Mutating a nanobody against a CENP-V/GFA domain protein

The target, a CENP-V/GFA domain-containing protein from Burkholderiales, possibly one domain of a longer chain: MSGEAPSEEACAWQQGRCHCGAVRFEFVLASHKGVSCNCSYCVRKAALHHRVPAGNFRLLMGAEQLSSYRFGTMRARHFFCRTCGIHTHCHPRSAPGEVNVNLHCVDALQDVHIELSLHDGRGWAAVP

The starting nanobody: EVQLVESGGGLVQAGGSLRLSCVASGIILEDRFMAWYRQPPGNERDWVATIFGSTTNYADSVKGRFTVSRDNAKNTLYLQMNSLEPEDTATYYCWDMPDLIWGQGTLVTVSS

Folding the sequences together gives this model.
């Protein structure tokens, strides 16, 4: 049983992309853990968040293909490819210097078990 | 309103150096994800460097030759480009990652 914490591969740079490939990024996968948020936006977005510090994120291609969405007074900036609609990452306002990447954008993790945890985002911000 | 204004581009011989500036208004650069991108003629914009606080990242093609820095008192981002090669010819853009704001760009031409 390999139930030990992710080792060498969890500390390696991983590649992510939107569906159409126009937006491409790299990040350091710190662990095989992801966070789902149940706020009104996140339940529709269906993203699996993995938070990394600024030095562990590189937006390689497609910066001009991004659009953003914000809501509420305390919410992050959510980025998605304007062509295919796929959410790639967000910048949490409350945690300067961090990026939440969407692990569903990572082809190499498609068959890898990711430990899920839930962030309860209900009641923190008004929805539109 | 956020504005970014790049300057410092020009024609330079291979092996030469240039320093690009990006003056920001409407945001304070000290606590902000900022980046330099470049667009070679006929191509997409490619990532060059990112800065947040004291943390910097560089594309492999420029690592060791380019340095990104910030002067907080002048609210200005810099890109020092050394050992320039013809492949560095591009329009260089300063980018505000949180709000997706681009400057108008500054052209760098490296002649062989």
């Amino acid at each position: 049983m390999s139930g030990e914490a992710p080792s060498e591969e969890a500390c390696a740079w991983q590649q992510g992309r939107c569906h159409c490939g126009a937006v491409r990024f790299e990040f350091v996968l710190a662990s095989h853990k992801g966070v789902s948020c149940n706020c009104s936006y996140c339940v529709r977005k269906a993203a699996l968040h993995h938070r990394v510090p600024a030095g562990n994120f590189r937006l390689l291609m497609g910066a001009e293909q991004l659009s953003s969405y914000r809501f509420g007074t305390m919410r992050a900036r959510h980025f998605f490819c304007r062509t295919c609609g796929i959410h790639t990452h967000c910048h949490p306002r409350s945690a300067p210097g961090e990026v939440n990447v969407n692990l569903h954008c990572v082809d190499a993790l498609q068959d890898v078990h990711i430990e899920l945890s839930l962030h309860d985002g209900r009641g923190w911000a008004a929805v539109p | 309103e956020v504005q970014l204004v790049e300057s410092g581009g020009g024609l330079v011989q291979a092996g030469g150096s240039l320093r690009l500036s990006c003056v920001a208004s409407g945001i304070i650069l000290e606590d902000r994800f900022m980046a330099w991108y470049r667009q070679p003629p006929g191509n997409e914009r490619d990532w060059v460097a990112t800065i947040f606080g004291s943390t910097t990242n560089y594309a492999d093609s420029v690592k060791g030759r380019f340095t990104v820095s910030r002067d907080n008192a002048k609210n200005t981002l810099y890109l020092q480009m050394n050992s320039l090669e013809p492949e560095d010819t591009a329009t260089y853009y300063c980018w505000d990652m949180p709000d997706l704001i681009w400057g108008q760009g500054t052209l760098v031409t490296v002649s062989s």

All structures and effects on binding described here were computed, not measured. Numbering runs sequentially along each chain and follows no antibody scheme.

The site spanned mostly strands and loops. The nanobody's framework met the target's R58 to L60 strand and its helical A63 and E64. CDR1 and CDR2 faced the target's loop residues A54, G55, P96 and G97, while CDR3 reached its L66, F79 and R77. Each variant was made from, and compared with, the best design so far, called the incumbent.

1. The first variant changed F to H at position 33 in CDR1 and F to Y at position 52 in CDR2. F33 had rested against the target's A54, H91, G97 and V99, and F52 against its A54, P96 and G97. Predicted binding was greatly reduced. H33 hydrogen-bonded to the target's A54 backbone and touched its F57, Y52 lost P96, and the binder's W47 lost its backbone hydrogen bond to target L60. Added polarity may have suited this largely nonpolar patch poorly.

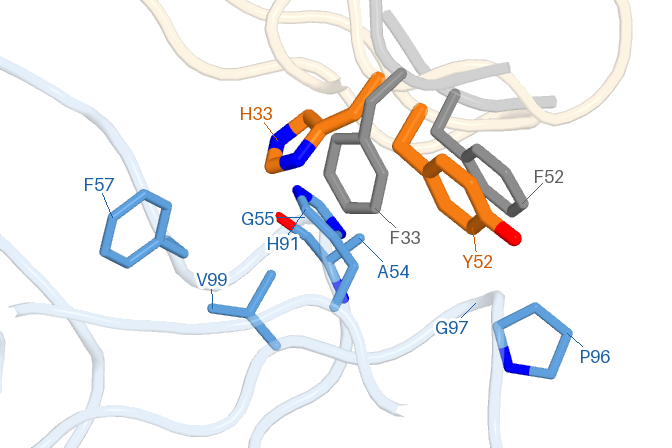
F to H at 33 and F to Y at 52 near target A54, H91 and G97, with old side chains gray, new ones orange and target residues blue. Throughout, dashed lines are the polar contacts of just the one model drawn; the text counts only contacts that most of the models share.

2. F to Y at position 52 was paired with L to P at position 100 in CDR3. F52 had covered the target's A54, P96 and G97, and L100 its L66, S67, S68 and F79. The pair was predicted to be very harmful, and no reliable complex emerged. Proline could have distorted CDR3, but the tyrosine might equally have been responsible.

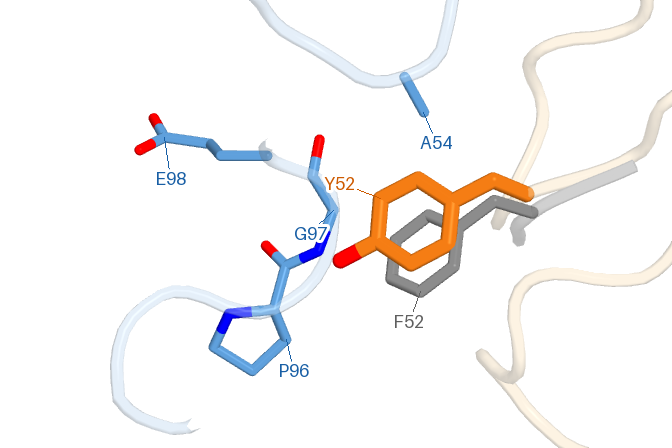
F to Y at 52, laid onto the earlier design's pose, near target A54, P96 and G97.

3. Next came F to L at position 33, beside the target's A54 and H91, with L to A at position 100, beside its L66 and F79. These mutations were predicted to weaken binding severely. The nanobody's placement became uncertain, perhaps because both substitutions removed hydrophobic bulk.

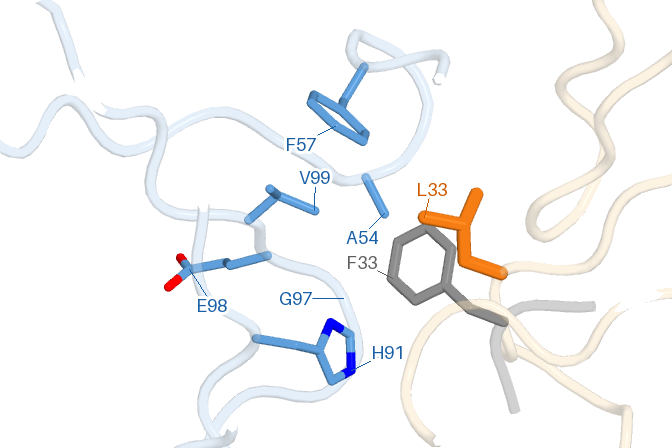
F to L at 33 near target A54, H91 and V99.

4. A single mutation, F to W at position 33, enlarged the ring facing the target's A54, H91, G97 and V99. Predicted binding was essentially unchanged. W33 kept A54 and V99 and traded the others for target F57, suggesting room for a larger hydrophobic group but no benefit from one.

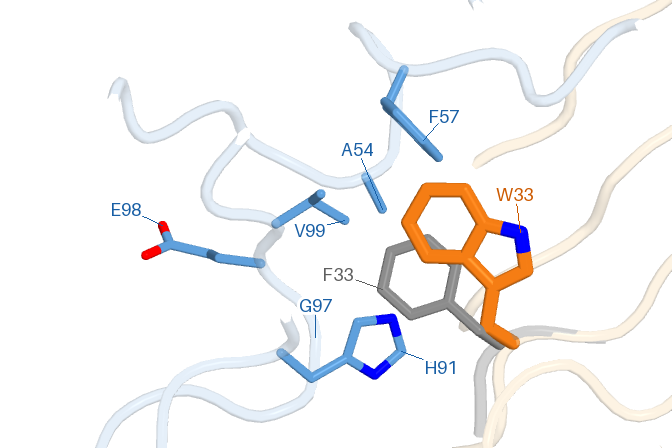
F to W at 33 near target A54, F57 and V99.

5. F to I at position 33 removed the ring from that same patch. This was predicted to be harmless, though no improvement, so the starting design stayed. I33 touched only the target's A54 and G97, and the binder's F52 lost A54. An aromatic side chain was apparently not required at 33.

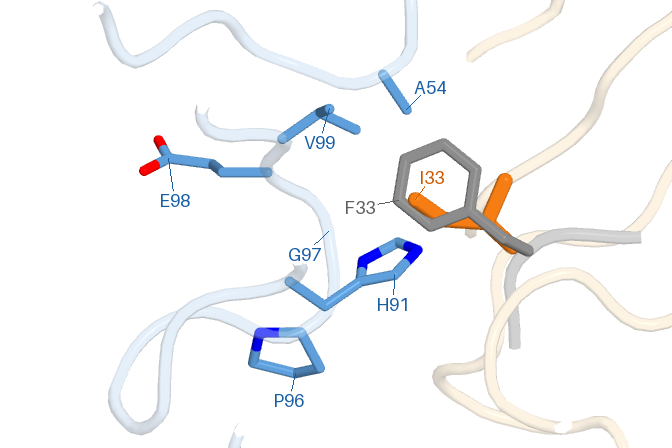
F to I at 33 near target A54, H91 and G97.

6. In CDR2, N to D at position 57 replaced an amide that had hydrogen-bonded to the target's G55 backbone. Predicted binding was improved, and this variant became the incumbent. D57 lay against the target's R58 and formed a salt bridge with it. The likely advantage was a complementary charge on a side chain of almost the same shape, near an arginine that also had the binder's positive K63 close by.

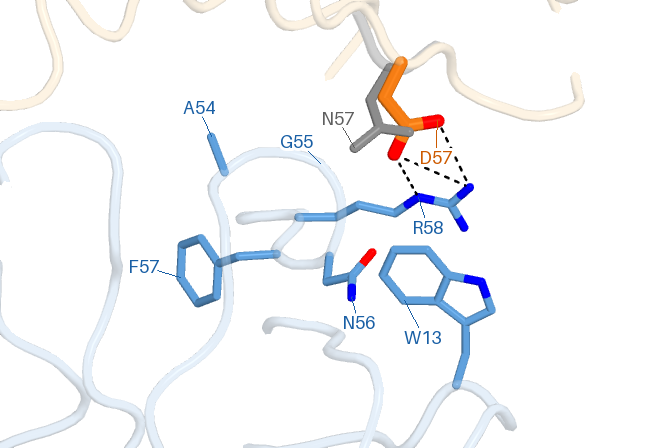
N to D at 57 near target G55 and R58.

7. W to D at position 95 altered a CDR3 residue that had nestled against the target's L59, A63 and L66. The mutation was predicted to be severely harmful, leaving no dependable binding orientation. A small, charged side chain probably could neither fill the indole's space nor offset the cost of shedding water among nonpolar neighbors.

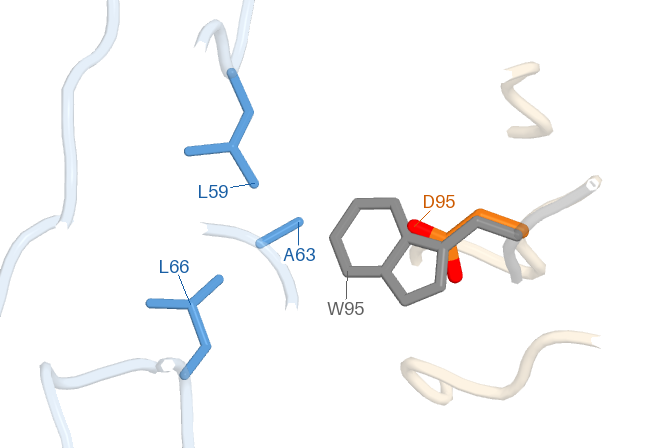
W to D at 95, laid onto the earlier design's pose, near target L59, A63 and L66.

8. This variant combined P to V at position 98 with D to T at position 99. Both old residues had engaged the target's R77, P98 through side-chain contact and a backbone hydrogen bond, D99 through a salt bridge. Predicted binding fell sharply. V98 preserved the proline's contacts, but T99 only grazed R77, and the binder's W47 lost its backbone bond to target L60. The missing salt bridge was a plausible cause, though losing proline's rigidity could also have mattered.

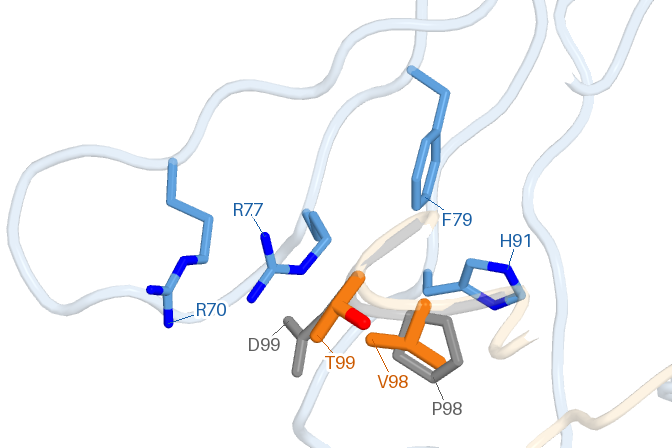
P to V at 98 and D to T at 99 near target R77 and F79.

9. I to L at position 28 changed a CDR1 residue with no consistent target contact. The swap was predicted to be harmless and was not kept. L28 also stayed clear of the target. The binder's R45 lost its salt bridge to target E64, hinting that this pairing contributed little.

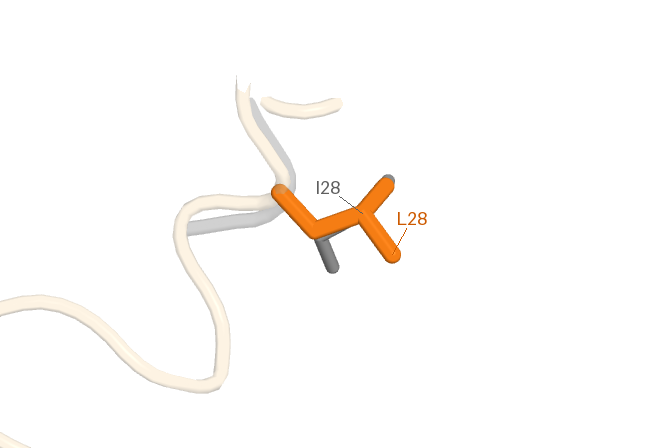
I to L at 28, with no target residue close enough to draw.

10. R to N at position 32 came with Y to N at position 58. The binder's R32 had sat near the like-charged target R77, and its Y58 had just brushed target R58. Together they were predicted to weaken binding greatly. N32 made no lasting contact and N58 remained marginal, while the binder's R45 lost target E64 and its F33 shifted from target H91 to F57. These contacts did not clearly explain so large a drop.

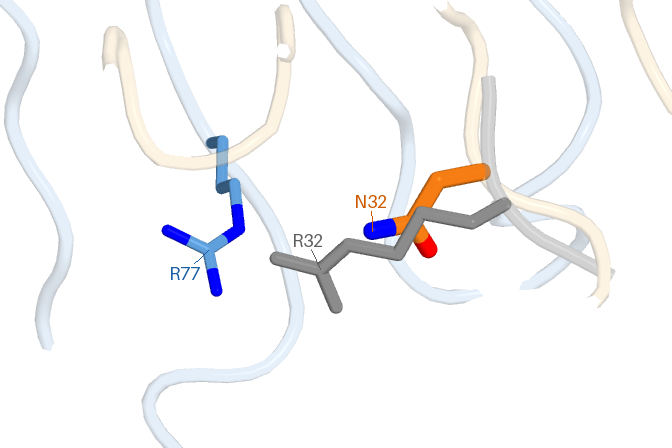
R to N at 32 near target R77.

11. F to Y at position 52, now against the target's A54 and G97, was combined with L to F at position 100, against its L66, S67, S68 and F79. Predicted binding was much reduced, and the complex could not be modelled with confidence. Either the added hydroxyl or the bulkier residue at 100 might have crowded the interface.

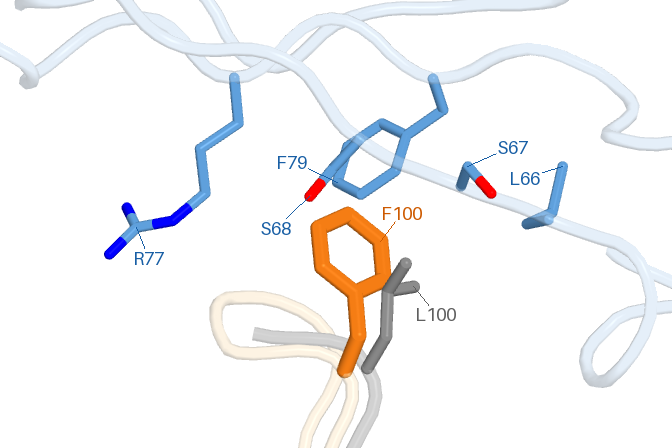
L to F at 100, laid onto the earlier design's pose, near target L66, S68 and F79.

12. F to L at position 52 and D to Y at position 57 replaced the ring on the target's A54 and G97 and the salt-bridge partner of its R58. The combination was predicted to be strongly harmful. No trustworthy arrangement was found, possibly reflecting the loss of both a flat surface and a negative charge from CDR2.

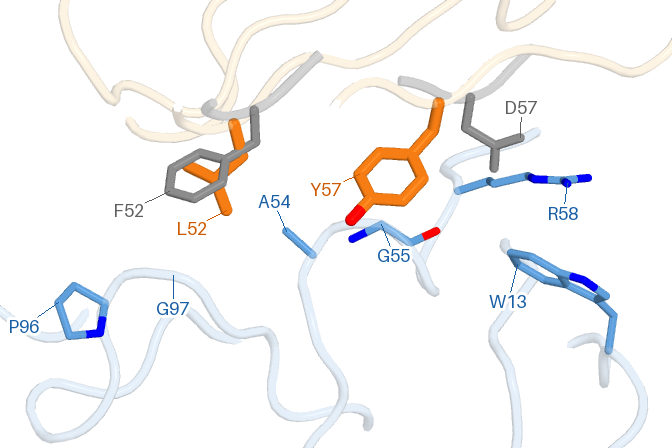
F to L at 52 and D to Y at 57 near target A54, R58 and G97.

13. F to S at position 52 accompanied D to Y at position 57, altering the same contacts with the target's A54, G97 and R58. Again predicted binding was greatly reduced, with no convincing complex. Serine offers little nonpolar surface and tyrosine cannot form a salt bridge, so either could have contributed.

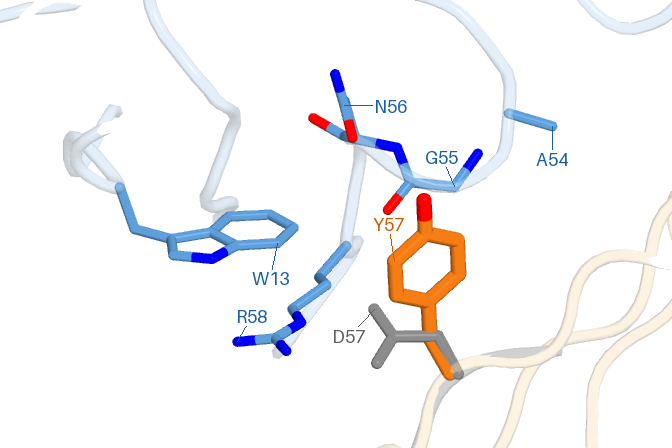
D to Y at 57, laid onto the earlier design's pose, near target W13, G55 and R58.

14. F to I at position 33 returned, with Y to F at position 58. F33 had been touching the target's A54, H91 and V99, while the binder's Y58 skimmed target R58. The pair was predicted to strengthen binding, and both mutations joined D57 in the new incumbent. I33 met the target's A54, H91 and G97, and F58 stayed peripheral. The binder's F52 lost target A54, and its R45 lost the salt bridge to target E64. The contacts offered no clear explanation. I33 had been neutral in the starting design and F58 was never tried alone, so neither could be credited.

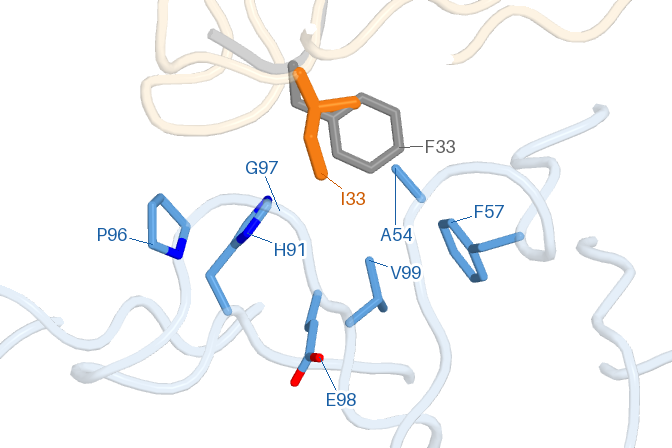
F to I at 33 near target A54, H91 and G97.

15. F to H at position 52, which now lay on the target's P96 and G97, was joined by D to Q at position 99, the partner of target R77. Predicted binding dropped steeply, and the docking became unreliable. A more polar ring and a lost salt bridge were both reasonable suspects.

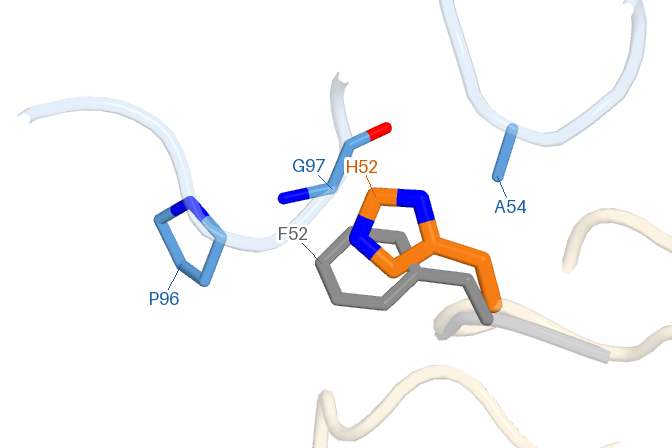
F to H at 52, laid onto the earlier design's pose, near target A54, P96 and G97.

16. F to A at position 52, on its own, removed the ring from the target's P96 and G97. It was predicted to be very harmful. A52 made only glancing contact with target A54. Proline and glycine present a shallow surface that a flat ring can cover, and a methyl group presumably could not reach it.

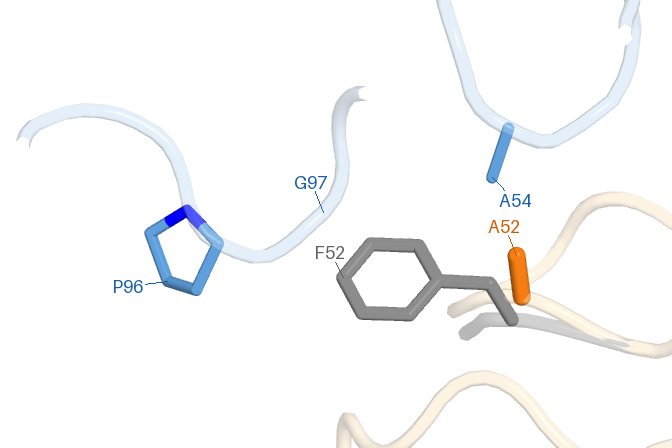
F to A at 52 near target A54, P96 and G97.

17. D to A at position 57 removed the carboxylate paired with the target's R58. Predicted binding was greatly reduced. A57 touched target G55 instead, and the binder's framework lost contacts: Y37 with target A63, R45 with E64, and W47's backbone bond with L60. The salt bridge may have helped seat the whole nanobody, and alanine also lacked the original asparagine's hydrogen-bonding ability.

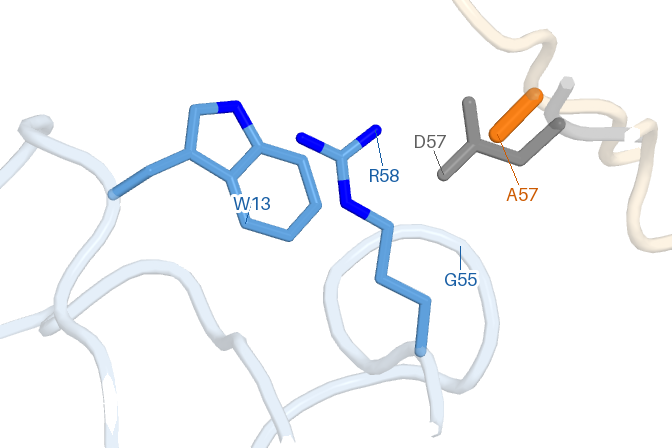
D to A at 57 near target W13, G55 and R58.

18. F to G at position 52 was tried with L to Q at position 100. The old residues had covered the target's P96 and G97 and its L66, S67 and F79, respectively. This variant was predicted to weaken binding drastically and yielded no credible complex. Both mutations took away nonpolar contact surface, which was the likely cost.

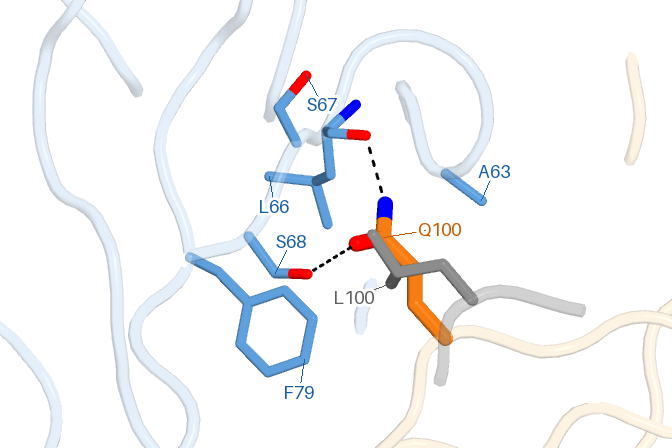
L to Q at 100 near target L66, S67 and F79.

19. F to P at position 52 again replaced the ring over the target's P96 and G97. The predicted effect was strongly harmful. P52 touched target A54 but neither of those residues. As with alanine, a compact nonpolar side chain seemed unable to span the gap, and proline may also have strained CDR2.

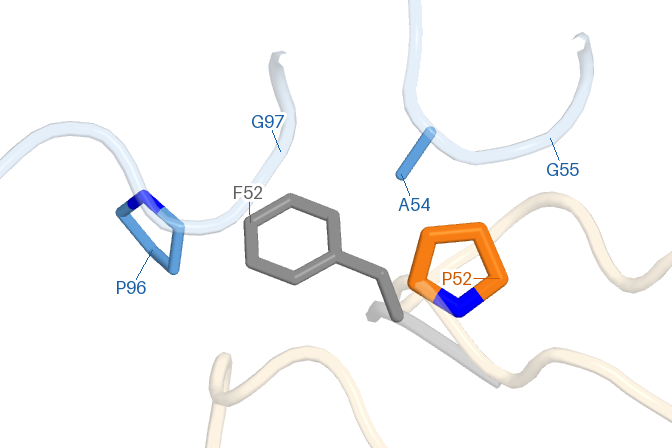
F to P at 52 near target A54, P96 and G97.

The best design was variant 14, carrying F to I at position 33, N to D at position 57 and Y to F at position 58. Its interface was modelled confidently, and its predicted binding was improved over the start.

Its sequence: EVQLVESGGGLVQAGGSLRLSCVASGIILEDRIMAWYRQPPGNERDWVATIFGSTTDFADSVKGRFTVSRDNAKNTLYLQMNSLEPEDTATYYCWDMPDLIWGQGTLVTVSS

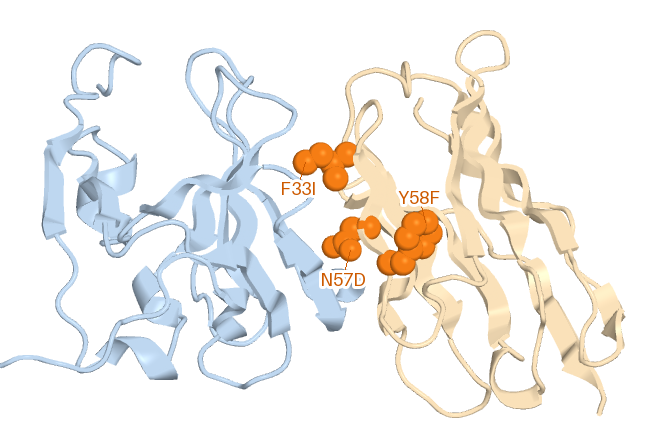
The final complex, with the target pale blue, the binder pale orange and side chains that differ from the start as orange spheres.

Against this target, the predictions favored large hydrophobic side chains at binder positions 52 and 95: phenylalanine over the target's P96 and G97, and tryptophan against its L59, A63 and L66. They also favored aspartate at binder position 57, facing target R58, the only mutation predicted to be helpful by itself. Binder position 33 accepted F, W or I, with I and F58 together in the best design.

The predictions also supported keeping the binder's D99 opposite target R77 and its L100 against target L66 and F79, though these were changed only alongside other mutations. The framework's W47 backbone bond to target L60, lost in several poor variants, looked worth preserving, whereas the R45 salt bridge to target E64 appeared dispensable. The clearest things to avoid were shrinking the binder's F52, putting a small acid in place of W95, and trading D57 for alanine.